The binder covers a helical surface of the Saccharomyces cerevisiae TPR repeat-containing protein associated with Hsp90, where lysines, an arginine and asparagines lie among aromatic and aliphatic side chains. It is a nanobody, and each variant is compared with the current lead, initially the starting design. All structures and binding outcomes here are computed predictions, with no measurements behind them.

Target sequence: SQFEKQKEQGNSLFKQGLYREAVHCYDQLITAQPQNPVGYSNKAMALIKLGEYTQAIQMCQQGLRYTSTAEHVAIRSKLQYRLELAQGAVGSVQIPVVEVDELPEGYDRS

Starting nanobody: EVQVVESGGGLVQPGGSLRLSCAASGFPSDEGLLQYGWYRQAPGNQHERVAIIYTDSTKEYPDSVKGRFTISRDNAKNTGYLQMNSLKSEDTAVYYCATIDAFDVDEDDFYWGQGTQVTVSS

Predicted starting complex, target first:
Amino acid sequence: SQFEKQKEQGNSLFKQGLYREAVHCYDQLITAQPQNPVGYSNKAMALIKLGEYTQAIQMCQQGLRYTSTAEHVAIRSKLQYRLELAQGAVGSVQIPVVEVDELPEGYDRS
Amino acid sequence: EVQVVESGGGLVQPGGSLRLSCAASGFPSDEGLLQYGWYRQAPGNQHERVAIIYTDSTKEYPDSVKGRFTISRDNAKNTGYLQMNSLKSEDTAVYYCATIDAFDVDEDDFYWGQGTQVTVSS
């Protein structure tokens, strides 16, 4: 299918270290099937490789919304691990709603 | 290529113990951050998950084995374990290890082994 072809193309780019190009392919997966966690999961991994940890966190959180069934246990585990990896790289940026400006001085979120 | 090999099955009397091993290899990641799950299937039944250990070392068991089975892992050896104590005849099944490489983009399901037979019989 077109979805599987785009996934395979993105994965090939990822293995070549062409992470930005892989992200483009994974965005097409998300556009084609926005409730399929695969696109979010693979995009998160490519973003982690690019050091774009805040964006990776967002992708993991989005993808986890679609992993509530027993059939998604493995991909839920990947998303949770990738979320924890990206959060560790950024530090303790998960804060209560009443706390703002917890980022280290001079931190750039871009 | 990722490979998963179970071992440690055998014939044991009720009340006995066995320790199953799950050797995982061929993972692209060097970090050894693998999730392990143990599943069993008796003839005519569907698979039943009997233990899971997550990458953060959280463990879960169904009531049918809680208190008798213990899952663990050795990340340095890429090996998962299932210690089964106080075995009962209803534990007779083929036991499968399932694992995951959190860095792998090619596979969105578990990697499975071929299984190891556990037979509890007097």

Numbering runs sequentially along each chain, not by an antibody scheme. All substitutions are in the binder.

## Design 1: all three CDRs

With Gln35→Val + Tyr54→Ile + Asp106→Ser, predicted binding is much stronger, and this becomes the current lead. Val35 replaces a hydrogen bond to target Ser77 with packing. Tyr54 only grazes that serine, whereas Ile54 fits against target Ser77, Gln80 and Tyr81. Position 106 trades a hydrogen bond to target Asn11 and a salt bridge with Lys15 for hydrogen bonds to Lys15 and, through its backbone, Lys7.

Binder Thr55 and Thr58 also gain hydrogen bonds to target Glu84, and binder Asp108 a salt bridge with target Lys78. Better seating of CDR2 may contribute, but no substitution is isolated.

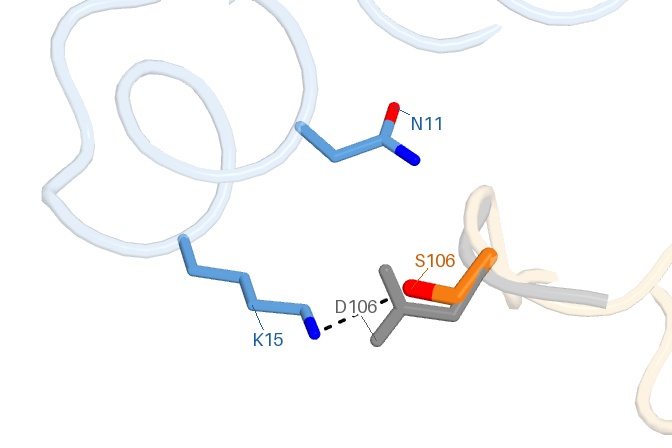
Asp106→Ser near target Asn11 and Lys15, with the old side chain gray, the new one orange and target residues blue. Each close-up shows one of several predicted models, with close polar atoms joined by dashes; the description keeps to bonds found in a majority of the models.

## Design 2: CDR2 and position 107

Ile54→Met + Thr55→Tyr + Glu107→Gln ranks lower. Met54 keeps target Ser77 but loses Gln80 and Tyr81. Tyr55 lies against target Ser77, Lys78 and Tyr81, and the hydrogen bonds from binder positions 55 and 58 to target Glu84 disappear. Gln107 retains the backbone bond to target Lys78. The CDR2 losses plausibly outweigh new CDR1 contacts with target Tyr107.

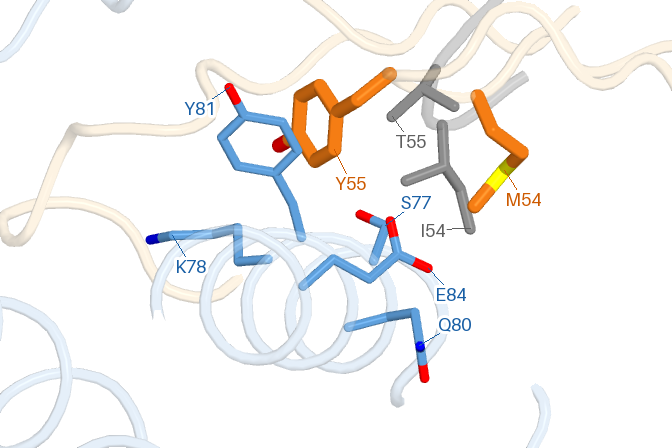
Thr55→Tyr + Ile54→Met beside target Ser77, Gln80, Tyr81 and Glu84.

## Design 3: positions 54 and 105

Ile54→Asn + Val105→Lys is predicted to bind far worse. In the current lead, Val105 nestles among target Asn11, Phe14, Asn42 and Met45. The variant cannot be placed reliably, so its contacts are unknown. Making both packing residues polar, with a positive charge entering a partly hydrophobic site, is a likely cost.

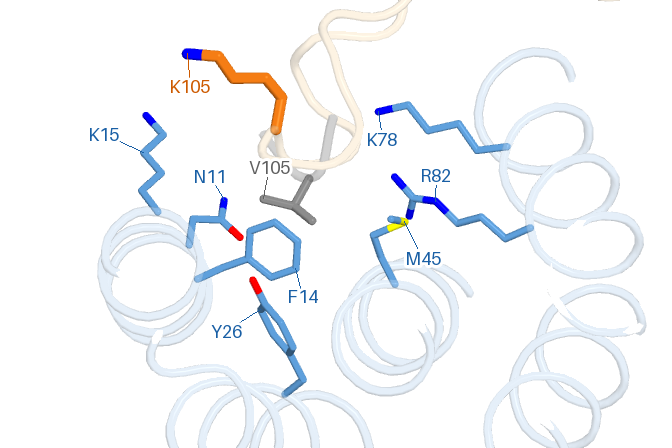
Val105→Lys with target Asn11, Phe14, Met45 and neighbours.

## Design 4: CDR1

Glu31→Asp + Leu33→Arg ranks higher and is carried forward. The shorter Asp31 loses a salt bridge with target Lys49, while Arg33 rests against target Tyr81 as leucine does. These contacts do not explain the gain.

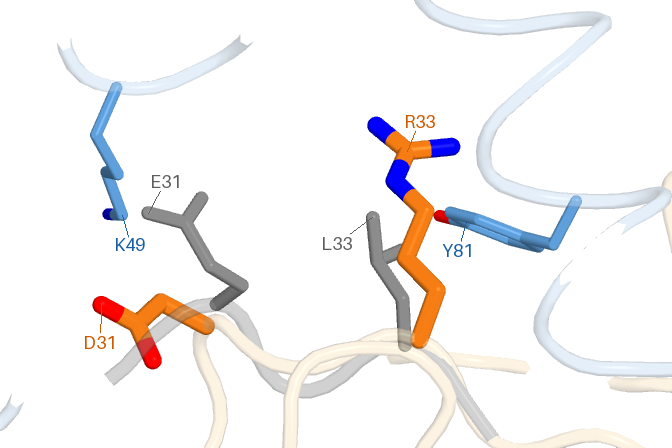
Leu33→Arg + Glu31→Asp near target Lys49 and Tyr81.

## Design 5: position 107

The modelled interface improves with Glu107→Arg, which joins the current lead. Either residue bonds to target Lys78 through its backbone, so no direct contact accounts for the benefit of reversing the charge.

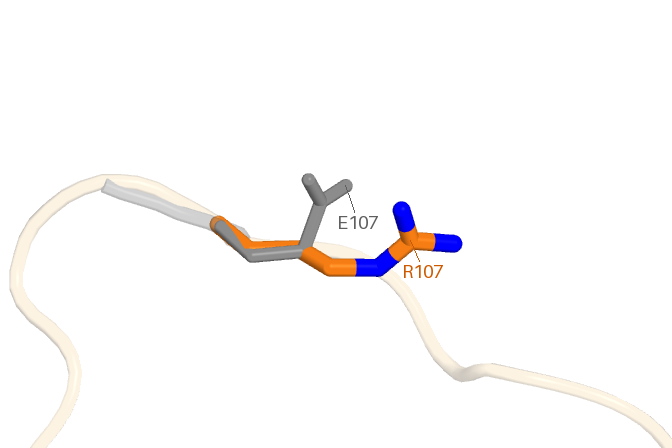
Glu107→Arg, with no target residue close enough to draw.

## Design 6: positions 32, 103 and 107

Gly32→Ile + Phe103→Tyr + Arg107→Ser leaves predicted binding about the same, and the current lead stays. Ile32 loses glycine's faint contact with target Tyr81. Tyr103 also loses that ring but holds target Met45 and Leu85, suggesting that either aromatic suits this hydrophobic patch. Ser107 preserves the backbone bond to target Lys78.

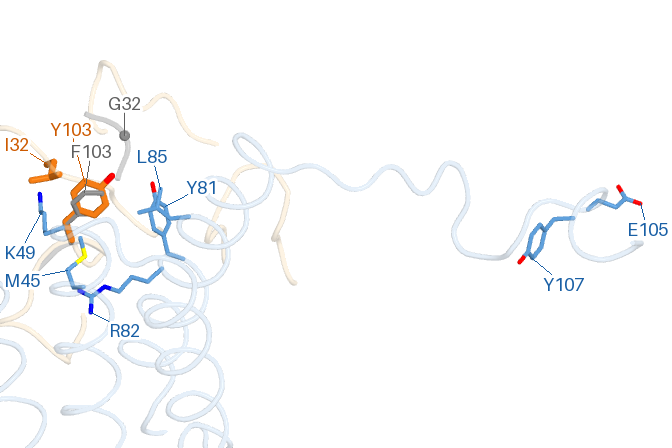
Phe103→Tyr + Gly32→Ile with target Met45, Tyr81 and Leu85.

## Design 7: position 108

Predicted binding is weaker with Asp108→Ile. The aspartate forms salt bridges with target Lys7 and Lys78, whereas isoleucine only brushes these and nearby hydrophobic residues. Binder Ser106 also exchanges its bonds to target Lys7 and Lys15 for one to Asn11. This lone substitution suggests that negative charge between the lysines matters.

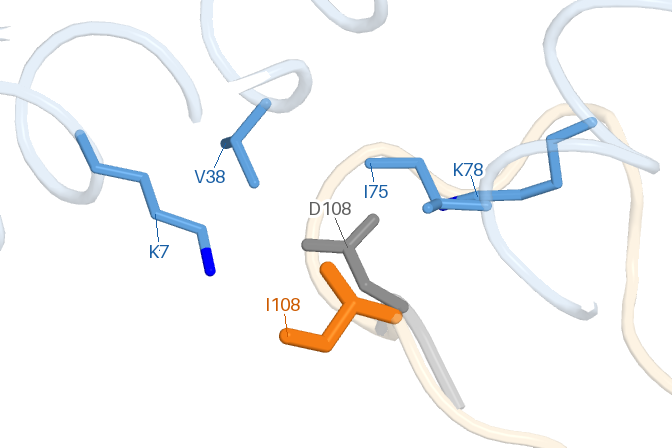
Asp108→Ile among target Lys7, Val38, Ile75 and Lys78.

## Design 8: positions 36 and 56

Tyr36→Phe + Asp56→Glu ranks about level with the current lead and is not kept. Neither position touches the target consistently before or after, which fits the tolerance for these conservative changes.

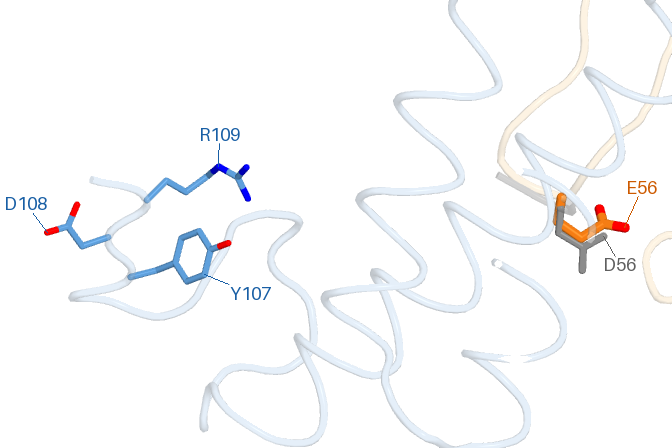
Asp56→Glu with target Tyr107, Asp108 and Arg109.

## Design 9: positions 33, 56 and 102

The ranking hardly moves with Arg33→Glu + Asp56→Glu + Ala102→Val. Glu33 leans on target Tyr81, which Arg33 only skims in the current lead, and Glu56 stays free. Val102 keeps alanine's packing against target Tyr81 and its backbone bond to Arg82.

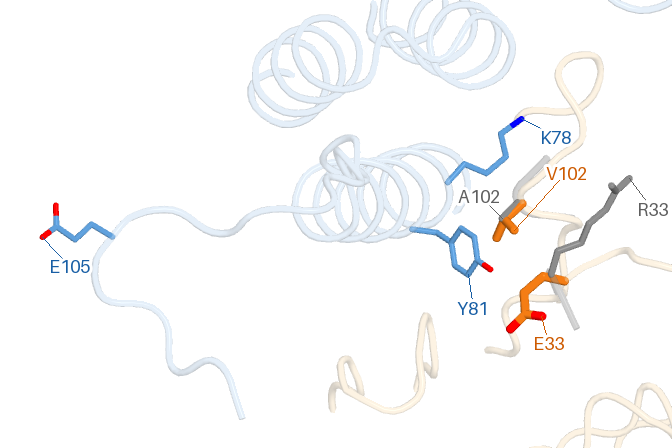
Ala102→Val + Arg33→Glu near target Lys78, Tyr81 and Glu105.

## Design 10: positions 32, 56 and 102

Gly32→Ile + Asp56→Glu + Ala102→Val is predicted to bind about as well as the current lead. Ile32 and Glu56 make no lasting contact, while Val102 adds packing against target Lys78. Binder Arg33 gains a hydrogen bond to target Tyr81, and binder Val105 loses its backbone bond to target Asn11, changes that may offset each other.

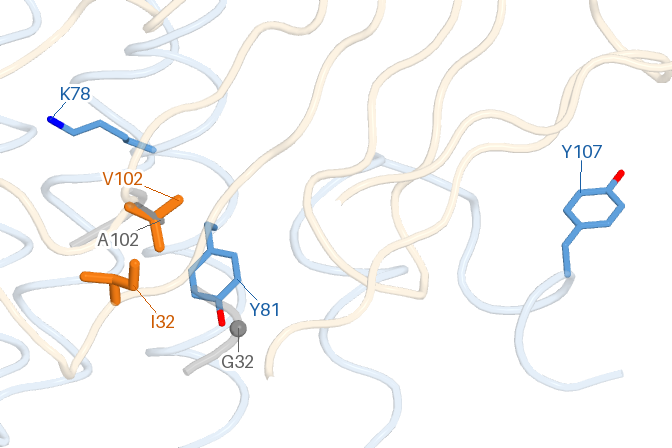
Ala102→Val + Gly32→Ile with target Lys78, Tyr81 and Tyr107.

## Design 11: CDR1 and position 56

For Gly32→Ile + Arg33→Glu + Asp56→Glu, predicted binding is essentially unchanged. Ile32 and Glu56 remain unengaged. Glu33 packs and hydrogen-bonds with target Tyr81, and binder Asp31 gains a salt bridge with target Lys49. Such polar contacts may only repay the cost of shedding water.

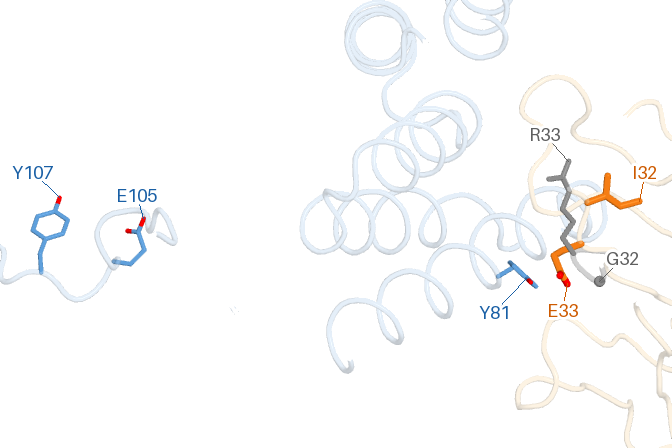
Arg33→Glu + Gly32→Ile near target Tyr81, Glu105 and Tyr107.

## Design 12: positions 32, 56 and 107

Gly32→Ile + Asp56→Glu + Arg107→Ser ranks about the same. Ile32 and Glu56 find no steady partner, and Ser107 maintains the backbone bond to target Lys78. As in design 6, arginine itself appears dispensable.

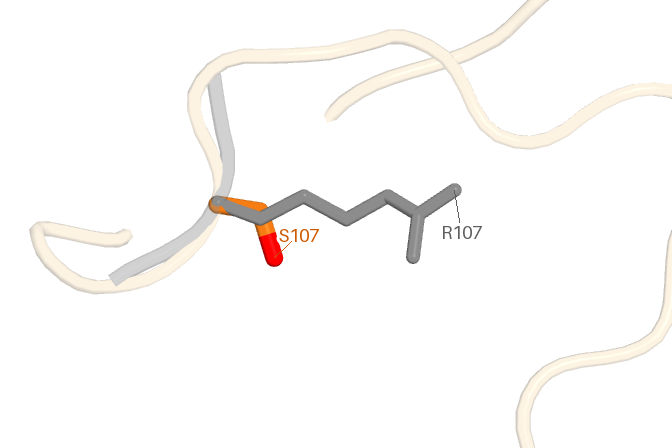
Arg107→Ser, with no target residue near enough to show.

## Design 13: positions 32, 102 and 105

The modelled interface deteriorates sharply with Gly32→Phe + Ala102→Gln + Val105→Tyr. Phe32 has no stable contact, and Gln102 adds hydrogen bonds to target Ser77 and the Lys78 backbone. Tyr105 reaches target Lys15 but gives up valine's packing against Asn42 and Met45 and its backbone bond to Asn11. Binder Thr55 and Ile100 lose packing too. Crowding in CDR3 is plausible, though the blame cannot be divided.

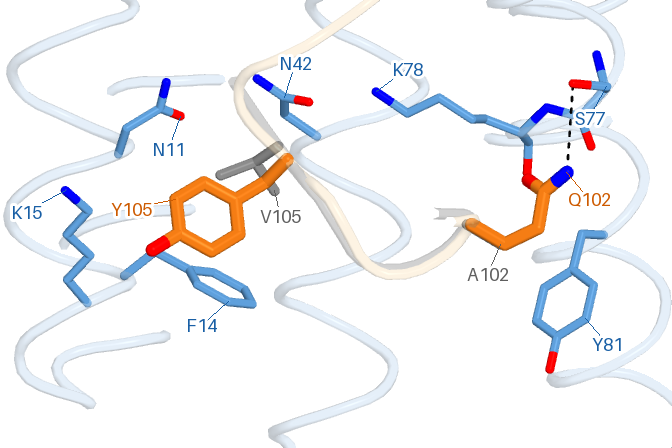
Val105→Tyr + Ala102→Gln with target Asn11, Phe14, Asn42, Ser77 and Tyr81.

## Design 14: the CDR3 aspartates

Asp104→Trp + Asp108→Trp ranks far lower. Trp104 retains the backbone bonds to target Lys78 and Arg82. Trp108 spreads across target Val38, Ser41, Asn42, Ile75 and Lys78 but forfeits the salt bridges, and binder Ser106 loses its bonds to target Lys7 and Lys15. Broader packing apparently cannot replace this polar network.

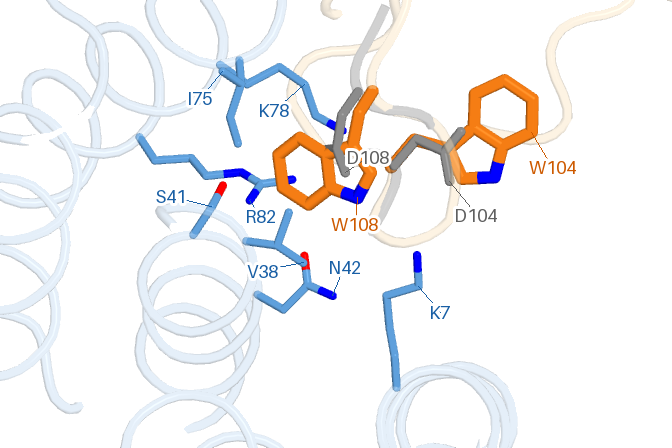
Asp108→Trp + Asp104→Trp among target Lys7, Val38, Lys78 and Arg82.

## Design 15: positions 102 and 108

With Ala102→Tyr + Asp108→Leu, predicted binding is much weaker. Tyr102 extends to target Met45 and Leu85, perhaps competing with binder Phe103, which loses target Tyr81. Leu108 touches target Val38 in place of aspartate's salt bridges. Either change could contribute.

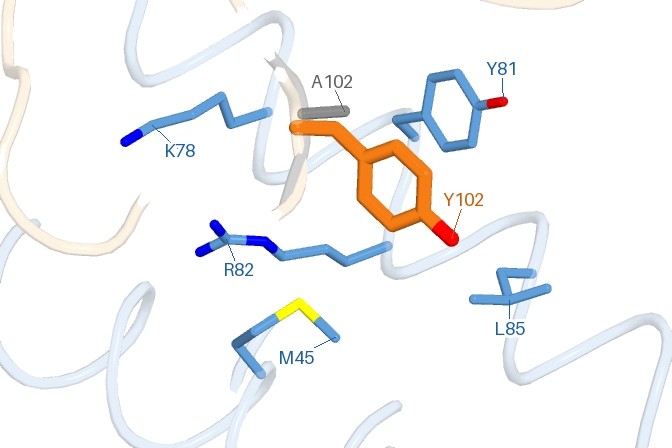
Ala102→Tyr beside target Met45, Tyr81, Arg82 and Leu85.

## Design 16: positions 32 and 33

Gly32→Ile + Arg33→Glu makes little difference to the ranking. Ile32 has no settled contact, while Glu33 again packs and hydrogen-bonds with target Tyr81, echoing design 11.

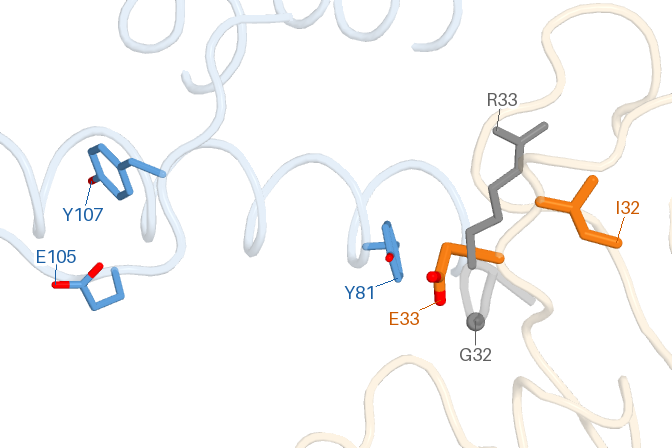
Arg33→Glu + Gly32→Ile with target Tyr81, Glu105 and Tyr107.

## Design 17: position 102

Ala102→Val is predicted to bind far worse. Valine keeps alanine's contacts with target Tyr81 and Arg82, but binder Val35 loses target Ser77, binder Ile54 loses Ser77 and Gln80, and binder Asp56 approaches the like-charged target Glu84. The extra bulk may shift the neighbouring loops. Designs 9 and 10 tolerate this valine alongside Asp56→Glu and a CDR1 substitution, so the penalty seems to depend on context.

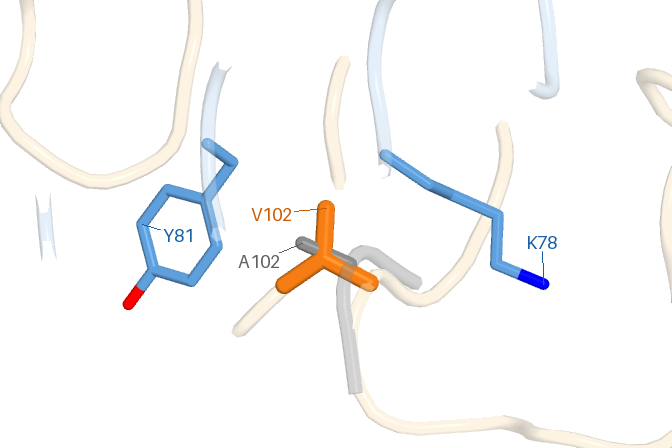
Ala102→Val beside target Lys78 and Tyr81.

## What the predictions favor

Design 5 is the overall best and ranks far above the start. It carries Glu31→Asp + Leu33→Arg + Gln35→Val + Tyr54→Ile + Asp106→Ser + Glu107→Arg.

Final sequence: EVQVVESGGGLVQPGGSLRLSCAASGFPSDDGRLVYGWYRQAPGNQHERVAIIITDSTKEYPDSVKGRFTISRDNAKNTGYLQMNSLKSEDTAVYYCATIDAFDVSRDDFYWGQGTQVTVSS

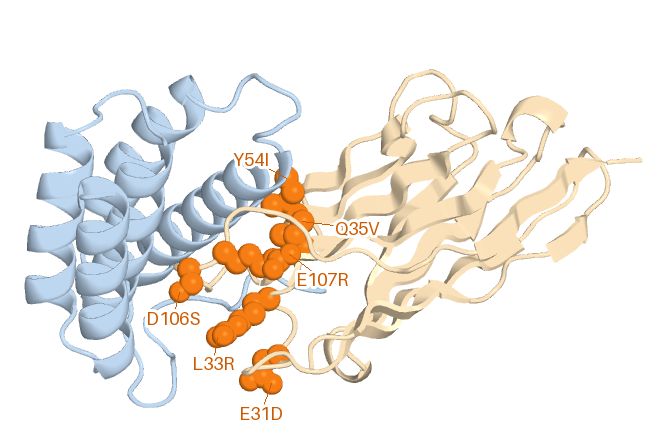
The final complex, with the target pale blue, the binder pale orange and side chains that differ from the start as orange spheres.

CDR3 carries most of the modelled interface, with backbone hydrogen bonds to target Lys7, Asn11, Asn42, Lys78 and Arg82. The predictions favor a small alanine at binder position 102, an aromatic at 103 against target Met45 and Leu85, a compact valine at 105 beside target Phe14, and aspartate at 108 between target Lys7 and Lys78. At 107, arginine outranks glutamate, and serine appears acceptable.

Along the target helix from Ser77 to Glu84, the favored binder combination is branched aliphatic residues at 35 and 54, with small hydroxyl side chains at 55, 57 and 58 bonding to Glu84. Asp31 and Arg33 help as a pair for unclear reasons, while further changes at 32, 33, 36 and 56 bring no evident gain.

The predictions argue against a hydrophobic residue at 108 and against enlarging 102 on its own. From combined substitutions only, they also disfavor a bulky or positively charged residue at 105 and disturbing the Ile54 and Thr55 pair.